# Designing a minibinder for a putative Amycolatopsis kinase

A tyrosine on one of the target's helices marks this binding site, offering both an aromatic face and a hydroxyl group. The target is a putative kinase from Amycolatopsis, or possibly one domain of it, and the binder is a helical protein of 69 residues.

Target sequence: MTTAPRPVDTSTGSITVMIGIPGAGKSHFLKGEFEAGRMDNILSLDEARGEFGVGPHDQSVTPQAVDHVVEQAGILLDAGAAVTIDATSTTVSDRRTWLDLARAHDVPARAVIVRIPLKVALYRNSVRQYPVPTEFVCECHHRVTNLTDGALLAEGFAAVSELNTQFRGGQA

Starting binder: MTDEEFDRFFDRSKERYQEMKKLKSKEARKAVLREMIAELREQAATSSDPFRIIIFLMFIDDHEKLIAQ

Predicted complex (target, then binder):
Amino acid sequence: MTTAPRPVDTSTGSITVMIGIPGAGKSHFLKGEFEAGRMDNILSLDEARGEFGVGPHDQSVTPQAVDHVVEQAGILLDAGAAVTIDATSTTVSDRRTWLDLARAHDVPARAVIVRIPLKVALYRNSVRQYPVPTEFVCECHHRVTNLTDGALLAEGFAAVSELNTQFRGGQA
Amino acid sequence: MTDEEFDRFFDRSKERYQEMKKLKSKEARKAVLREMIAELREQAATSSDPFRIIIFLMFIDDHEKLIAQ
Repeated sequence: MTTAPRPVDTSTGSITVMIGIPGAGKSHFLKGEFEAGRMDNILSLDEARGEFGVGPHDQSVTPQAVDHVVEQAGILLDAGAAVTIDATSTTVSDRRTWLDLARAHDVPARAVIVRIPLKVALYRNSVRQYPVPTEFVCECHHRVTNLTDGALLAEGFAAVSELNTQFRGGQA
Repeated sequence: MTDEEFDRFFDRSKERYQEMKKLKSKEARKAVLREMIAELREQAATSSDPFRIIIFLMFIDDHEKLIAQ
């Protein structure tokens, strides 16, 4: 096939996959990064659910919402853009969806882990209009806590960063 | 702010939120929410920790939505 006259880098598209429990602050982080010009083209699974269901909390339309995000991300990637997936992505299966998308478009995927103290997550869950069961919050928090950079790299991510580590000790 | 001070801040915040819910007046509840928002804004403005700033902003947004109801 035709050789690339320039190296593949940030100018040829990329996927950033957010990883964090519901209510961890992923969307607030992404809004700040977007306003600062550090992240582009944020595609939210919650917003996609609102397009197909009764609202962003409607889990019954998750397959349709995922298909929609995959389609929209593909259009952006074909245009050479960087995209960011705003979803929980706490399971291997969830992350495989985005890694397969990156592979299909021959772009790198990065993981960004957003960690939140359990006590704060439980408090925020209790003030939300549609709280989830406390046990579910604890279980998801445990899953993210046990997630390691090495495991994510082995899954196929080209880079892994953590919100607290990246902002406290270095450049994002 | 130390991790202990951060924890105590949210312990007191949760207690204040629970007391606020016991108020019968909608305007009294909104007044407490506005005070809580002002405190959260002060914390966000004085914090050097980007992660903690995100948490403070997240709670501000939640409380603003409650006021709008």

All structures and binding outcomes here come from computation, not measurement.

Initially, binder helix 1 lies against that tyrosine, Y123, while helix 3 reaches from the target's R124 toward its F29 and L163. Each variant is built on, and compared with, the reference, meaning the best design so far. Replacements always refer to binder positions.

## 1. I54→F

With I54→F, the binder is predicted to bind worse. In helix 3, isoleucine rests against the target's G25 and F29. Phenylalanine keeps F29 and trades G25 for H28, L163 and F167, but a hydrogen bond from binder S13 to target Y123 disappears. The larger ring may gain its neighbors at the expense of fit elsewhere.

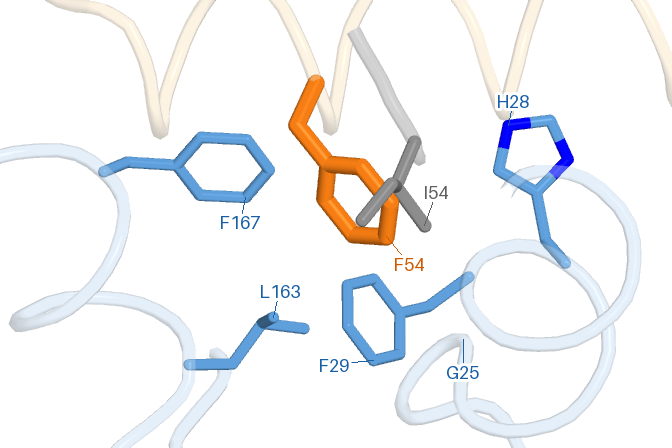
I54→F near the target's G25, H28, F29, L163 and F167, with the old side chain gray, the new one orange and target residues blue. These views use one predicted model apiece and draw its polar contacts as dashes; the text goes by what most predictions agree on, which may be fewer bonds.

## 2. L57→M + M58→Q

The pair L57→M + M58→Q is predicted to bind far worse. In the reference, L57 only grazes the target's H28, whereas M58 nestles among A24, G25, H28 and R124. The variant cannot be placed reliably on the target. A polar amide may suit methionine's niche poorly, though neither replacement is tested alone.

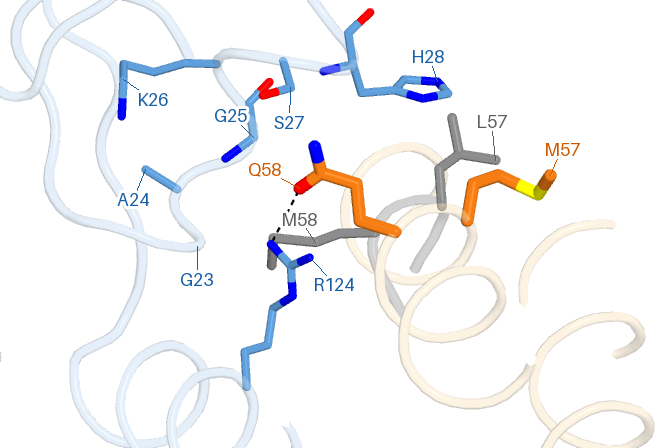
L57→M + M58→Q beside the target's A24, G25, H28 and R124.

## 3. F59→M

Predicted binding is worse with F59→M. The helix 3 ring lies against the target's V120, Y123 and R124, of which methionine retains only Y123. Binder F10, I55 and H63 find new contacts, but S13 loses its hold on Y123. A flexible chain seems to cover this surface less well than a broad ring.

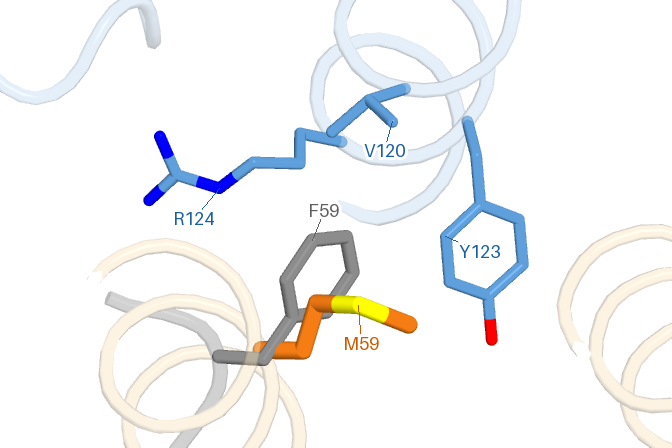
F59→M with the target's V120, Y123 and R124.

## 4. F51→D

F51→D gives a variant predicted to bind far worse. Early in helix 3, the phenylalanine sits against the target's R115, I116, L163 and N164. With aspartate, no dependable binding arrangement emerges. The likely cost is replacing a hydrophobic ring with a short, charged group that prefers water.

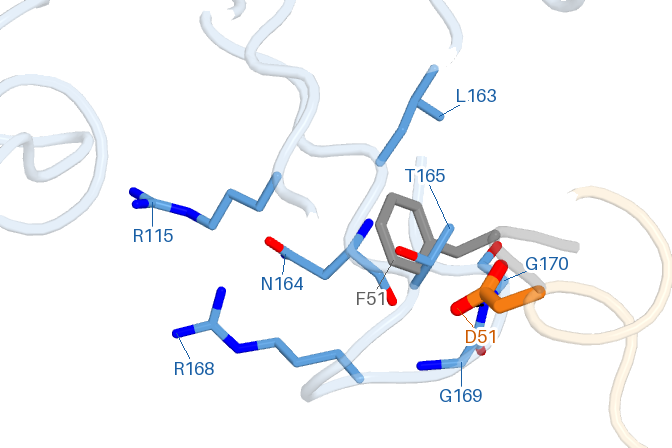
F51→D near the target's R115, L163, N164 and T165.

## 5. H63→F

The H63→F variant is predicted to bind better. Histidine, late in helix 3, makes no consistent contact, while phenylalanine settles against the target's V127. A nonpolar ring is a natural partner for valine and probably extends the hydrophobic interface. This variant becomes the reference.

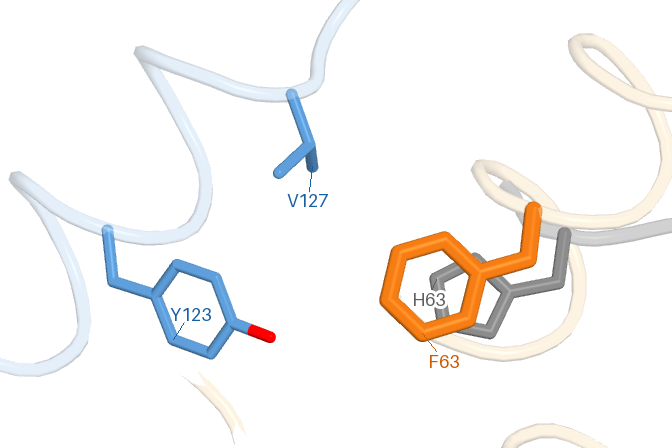
H63→F beside the target's Y123 and V127.

## 6. K14→Q + I54→F

Together, K14→Q + I54→F are predicted to bind about as well as the reference. In helix 1, glutamine leans on the target's Y123 as lysine does. F54 adds H28 to isoleucine's contacts with G25 and F29. Meanwhile, binder D61 loses a hydrogen bond to H28, and binder D62 leaves V127. Gains and losses may cancel, and neither replacement is kept.

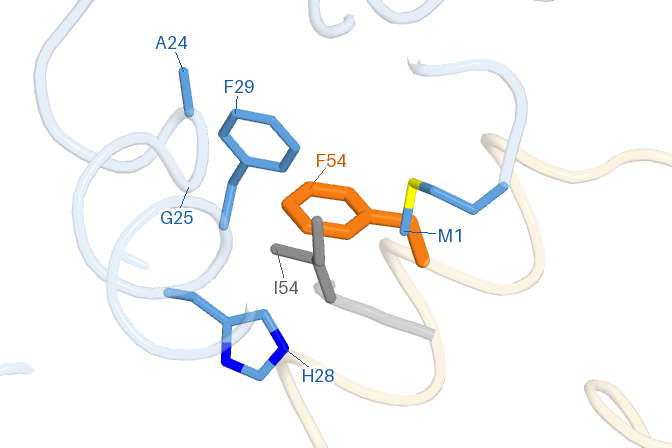
I54→F, one of this variant's replacements, near the target's G25, H28 and F29.

## 7. F59→A

With F59→A, predicted binding is far worse. A methyl group can hardly span the target's V120, Y123 and R124 as the ring does, and the variant's placement becomes uncertain. The order of phenylalanine, then methionine, then alanine suggests that this position needs a large, flat hydrophobic surface.

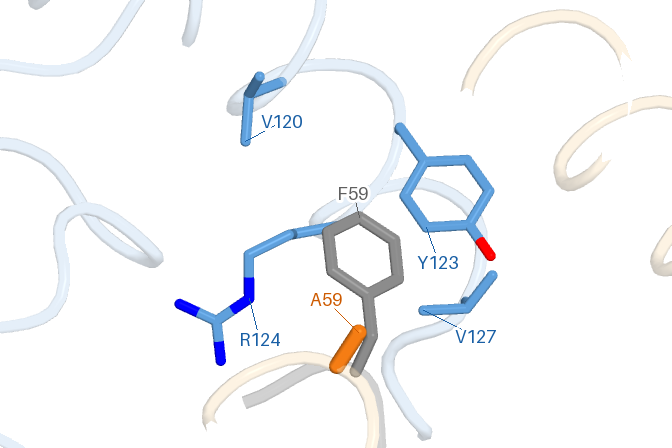
F59→A facing the target's V120, Y123, R124 and V127.

## 8. K14→Q + D49→Y

K14→Q + D49→Y is predicted to bind better. Position 14 still touches the target's Y123. In the loop before helix 3, D49 has no lasting partner, but tyrosine lies against the target's N164 and T165 and hydrogen-bonds to the backbone of N164 and Q166. Binder D3 also engages Q166 and the F167 backbone, and binder F6 reaches P117. Binder I54 and M58 leave G25, and M58 also leaves A24.

The new contacts point toward tyrosine, which combines a ring with a hydrogen-bonding group, but no variant isolates its contribution. Both replacements join H63→F in the reference.

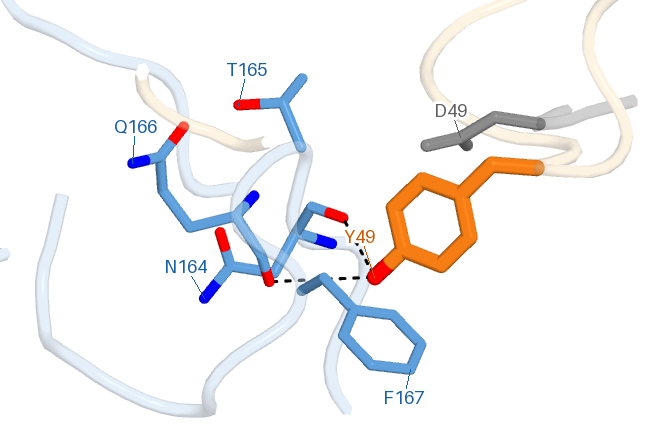
D49→Y alongside the target's N164, T165, Q166 and F167.

## 9. M58→W

Introducing M58→W yields a design predicted to bind worse. Methionine now touches the target's G23, H28 and R124. Tryptophan gives up H28 and adds A24, G25 and I116, while binder I55 shifts from I116 to T165. The rigid indole may crowd a space that suits a slender, flexible side chain.

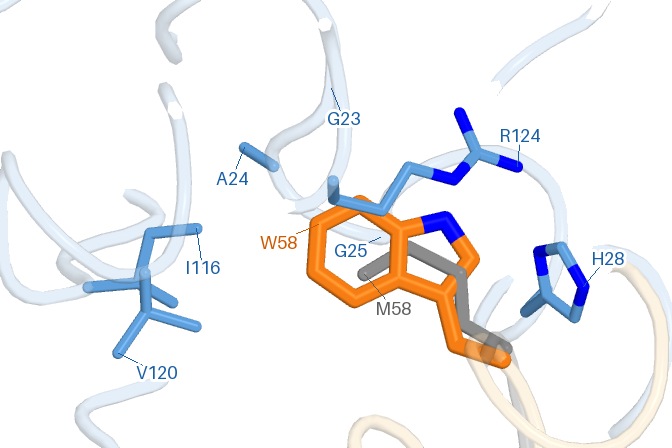
M58→W among the target's G23, A24, G25, H28, I116 and R124.

## 10. S13→I + Y49→H

The prediction for S13→I + Y49→H is far worse binding. Isoleucine still touches the target's Y123, but serine's side-chain and backbone hydrogen bonds to it are gone, and binder F10 loses contact with it too. Histidine shifts the loop's backbone hydrogen bonds from the target's N164 and Q166 to N164 and T165, and rests against T165 and F167. Losing the serine hydroxyl is a plausible cause, although either replacement could contribute.

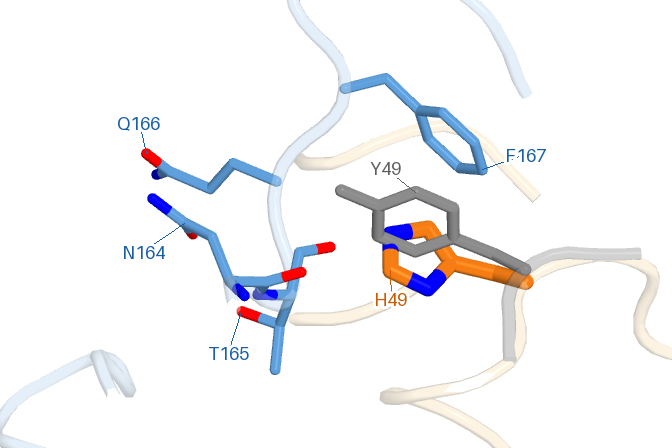
Y49→H next to the target's N164, T165, Q166 and F167.

## 11. Q43→A

Q43→A leaves predicted binding essentially unchanged. Neither side chain at this helix 2 position makes steady contact with the target, which probably explains the tolerance. The reference keeps glutamine.

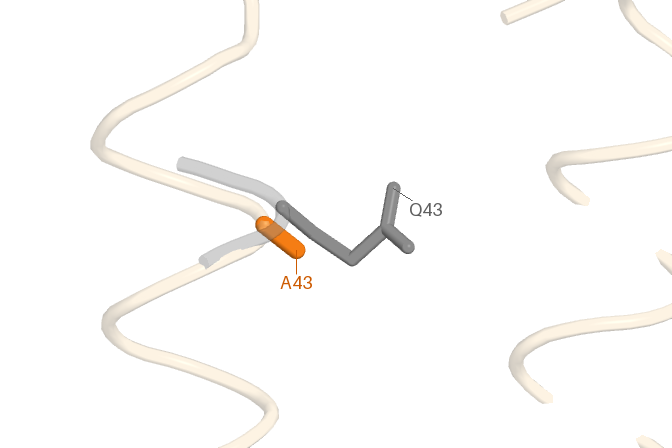
Q43→A, with no target residue close enough to be drawn.

## 12. I54→F

On the current reference, I54→F is predicted to bind worse. Phenylalanine adds the target's G25 and F167 to isoleucine's H28 and F29, and the binder shifts position. Binder M58 gains G25 and D62 rests against R124, but binder D3 lets go of Q166 and F167, and F6 of P117. Each variant carrying F54 loses contacts elsewhere, suggesting that the ring is awkward to accommodate.

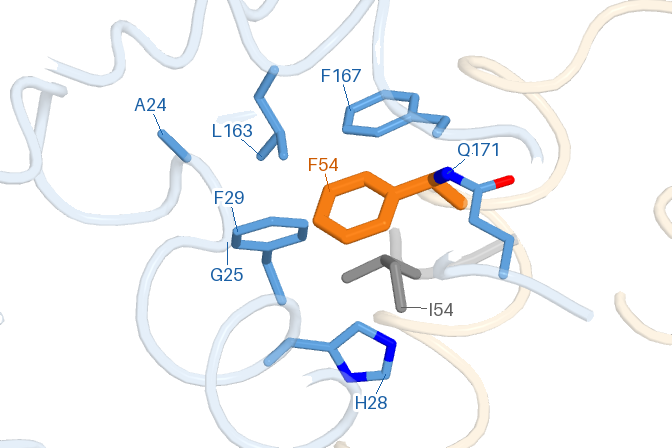
I54→F near the target's G25, H28, F29 and F167.

## 13. P50→L

The variant carrying P50→L is predicted to bind worse. Proline, at the start of helix 3, has no stable contact. Leucine reaches the target's F29, L163 and Q166, forming a backbone-to-backbone hydrogen bond with Q166. Binder A44, S48 and I53 engage R168, but binder D3 loses Q166 and F167, and F6 loses T165. This target loop appears to exchange its helix 1 contacts for a less favorable set.

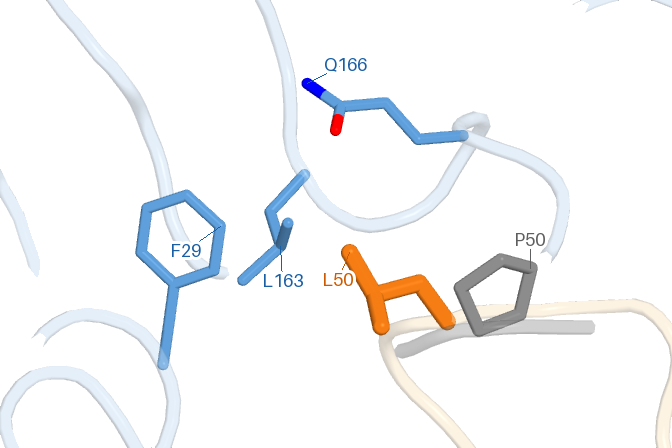
P50→L with the target's F29, L163 and Q166.

## 14. D11→N + F51→N

Binding is predicted to be far worse with D11→N + F51→N. In helix 1, the salt bridge from D11 to the target's K119 becomes a hydrogen bond. F51 contacts the target's V114, I116, L163, N164 and T165, whereas asparagine keeps only N164. Binder I54 and M58 regain contacts around G25, but D3 and F6 lose contacts along T165 to F167. Variant 4 makes the missing ring a likely cause, though the lost charge may also matter.

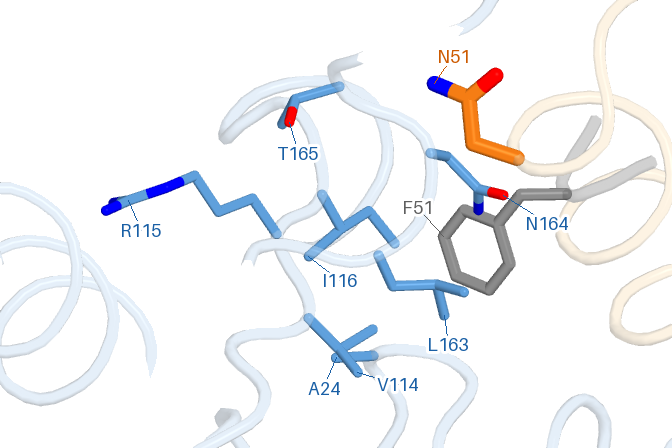
F51→N among the target's V114, I116, L163, N164 and T165.

## 15. S47→E + P50→L

Combining S47→E + P50→L gives a binder predicted to bind worse. Loop residue S47 has no regular partner, and glutamate merely brushes the target's R168, without a salt bridge. L50 repeats its contacts with F29, L163 and Q166. Binder A44 and S48 bond to R168, while D3 again loses Q166 and F167, and F6 leaves P117. The resemblance to variant 13 suggests that leucine drives the outcome.

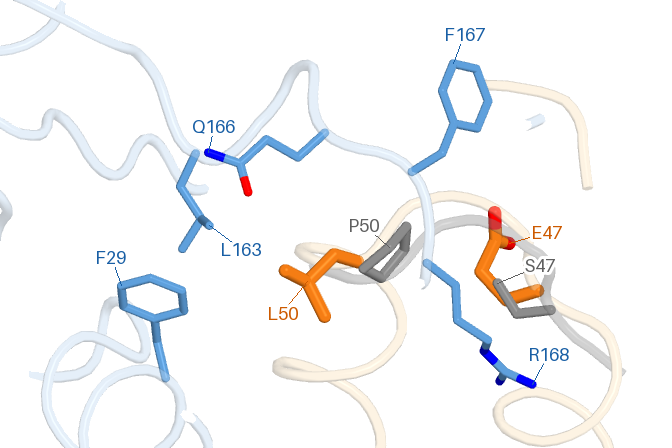
S47→E + P50→L near the target's F29, L163, Q166, F167 and R168.

## 16. S13→F + D61→Q

S13→F + D61→Q is predicted to bind far worse. In the reference, S13 sits against the target's Y123 and hydrogen-bonds to it, while D61 in helix 3 only skims H28. No trustworthy arrangement is found for the variant. As in variant 10, a larger nonpolar group may disrupt the serine's close fit, but position 13 is never changed alone.

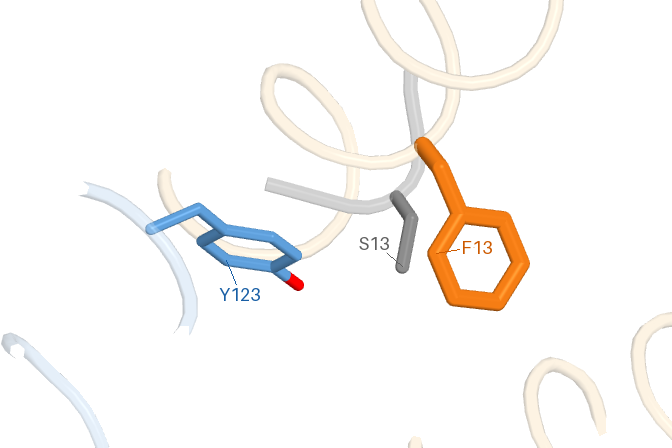
S13→F beside the target's Y123.

## What the target wants from a binder

The best design overall is variant 8, carrying K14→Q + D49→Y + H63→F. It is predicted to bind far better than the starting binder, and its interface is modelled with confidence.

Final binder: MTDEEFDRFFDRSQERYQEMKKLKSKEARKAVLREMIAELREQAATSSYPFRIIIFLMFIDDFEKLIAQ

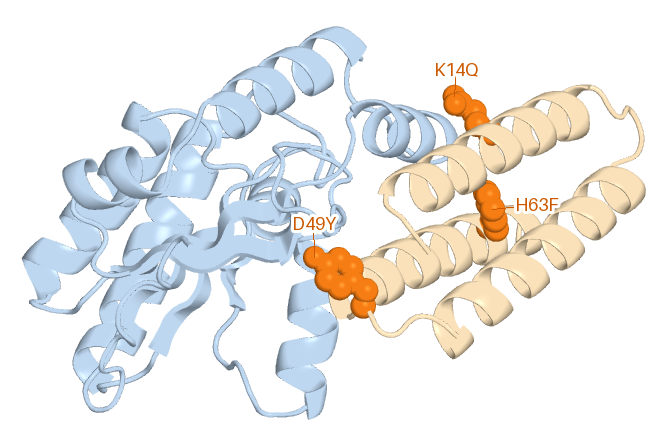
The final complex, with the target pale blue, the binder pale orange and side chains that differ from the start as orange spheres.

The predictions favor aromatic side chains on two target patches. Binder F59 covers V120, Y123 and R124, supported by F10 and Y17, with F63 extending the surface to V127. Binder F51 meets V114, I116 and L163, while neighboring Y49 bonds to the backbone of N164 and Q166. Between these patches, isoleucine at 54 and methionine at 58 are preferred to bulkier rings.

The favored design also keeps a small hydrogen-bonding serine at 13, although the evidence comes from paired replacements. Salt bridges join binder D11 to target K119 and binder D62 to target R124, but their separate contributions are untested.

The predictions argue against small polar groups at 51, smaller side chains at 59 and leucine at 50. They also caution against new local contacts that come at the cost of the hold of binder S13 on Y123, or of binder D3 and F6 on the target's loops.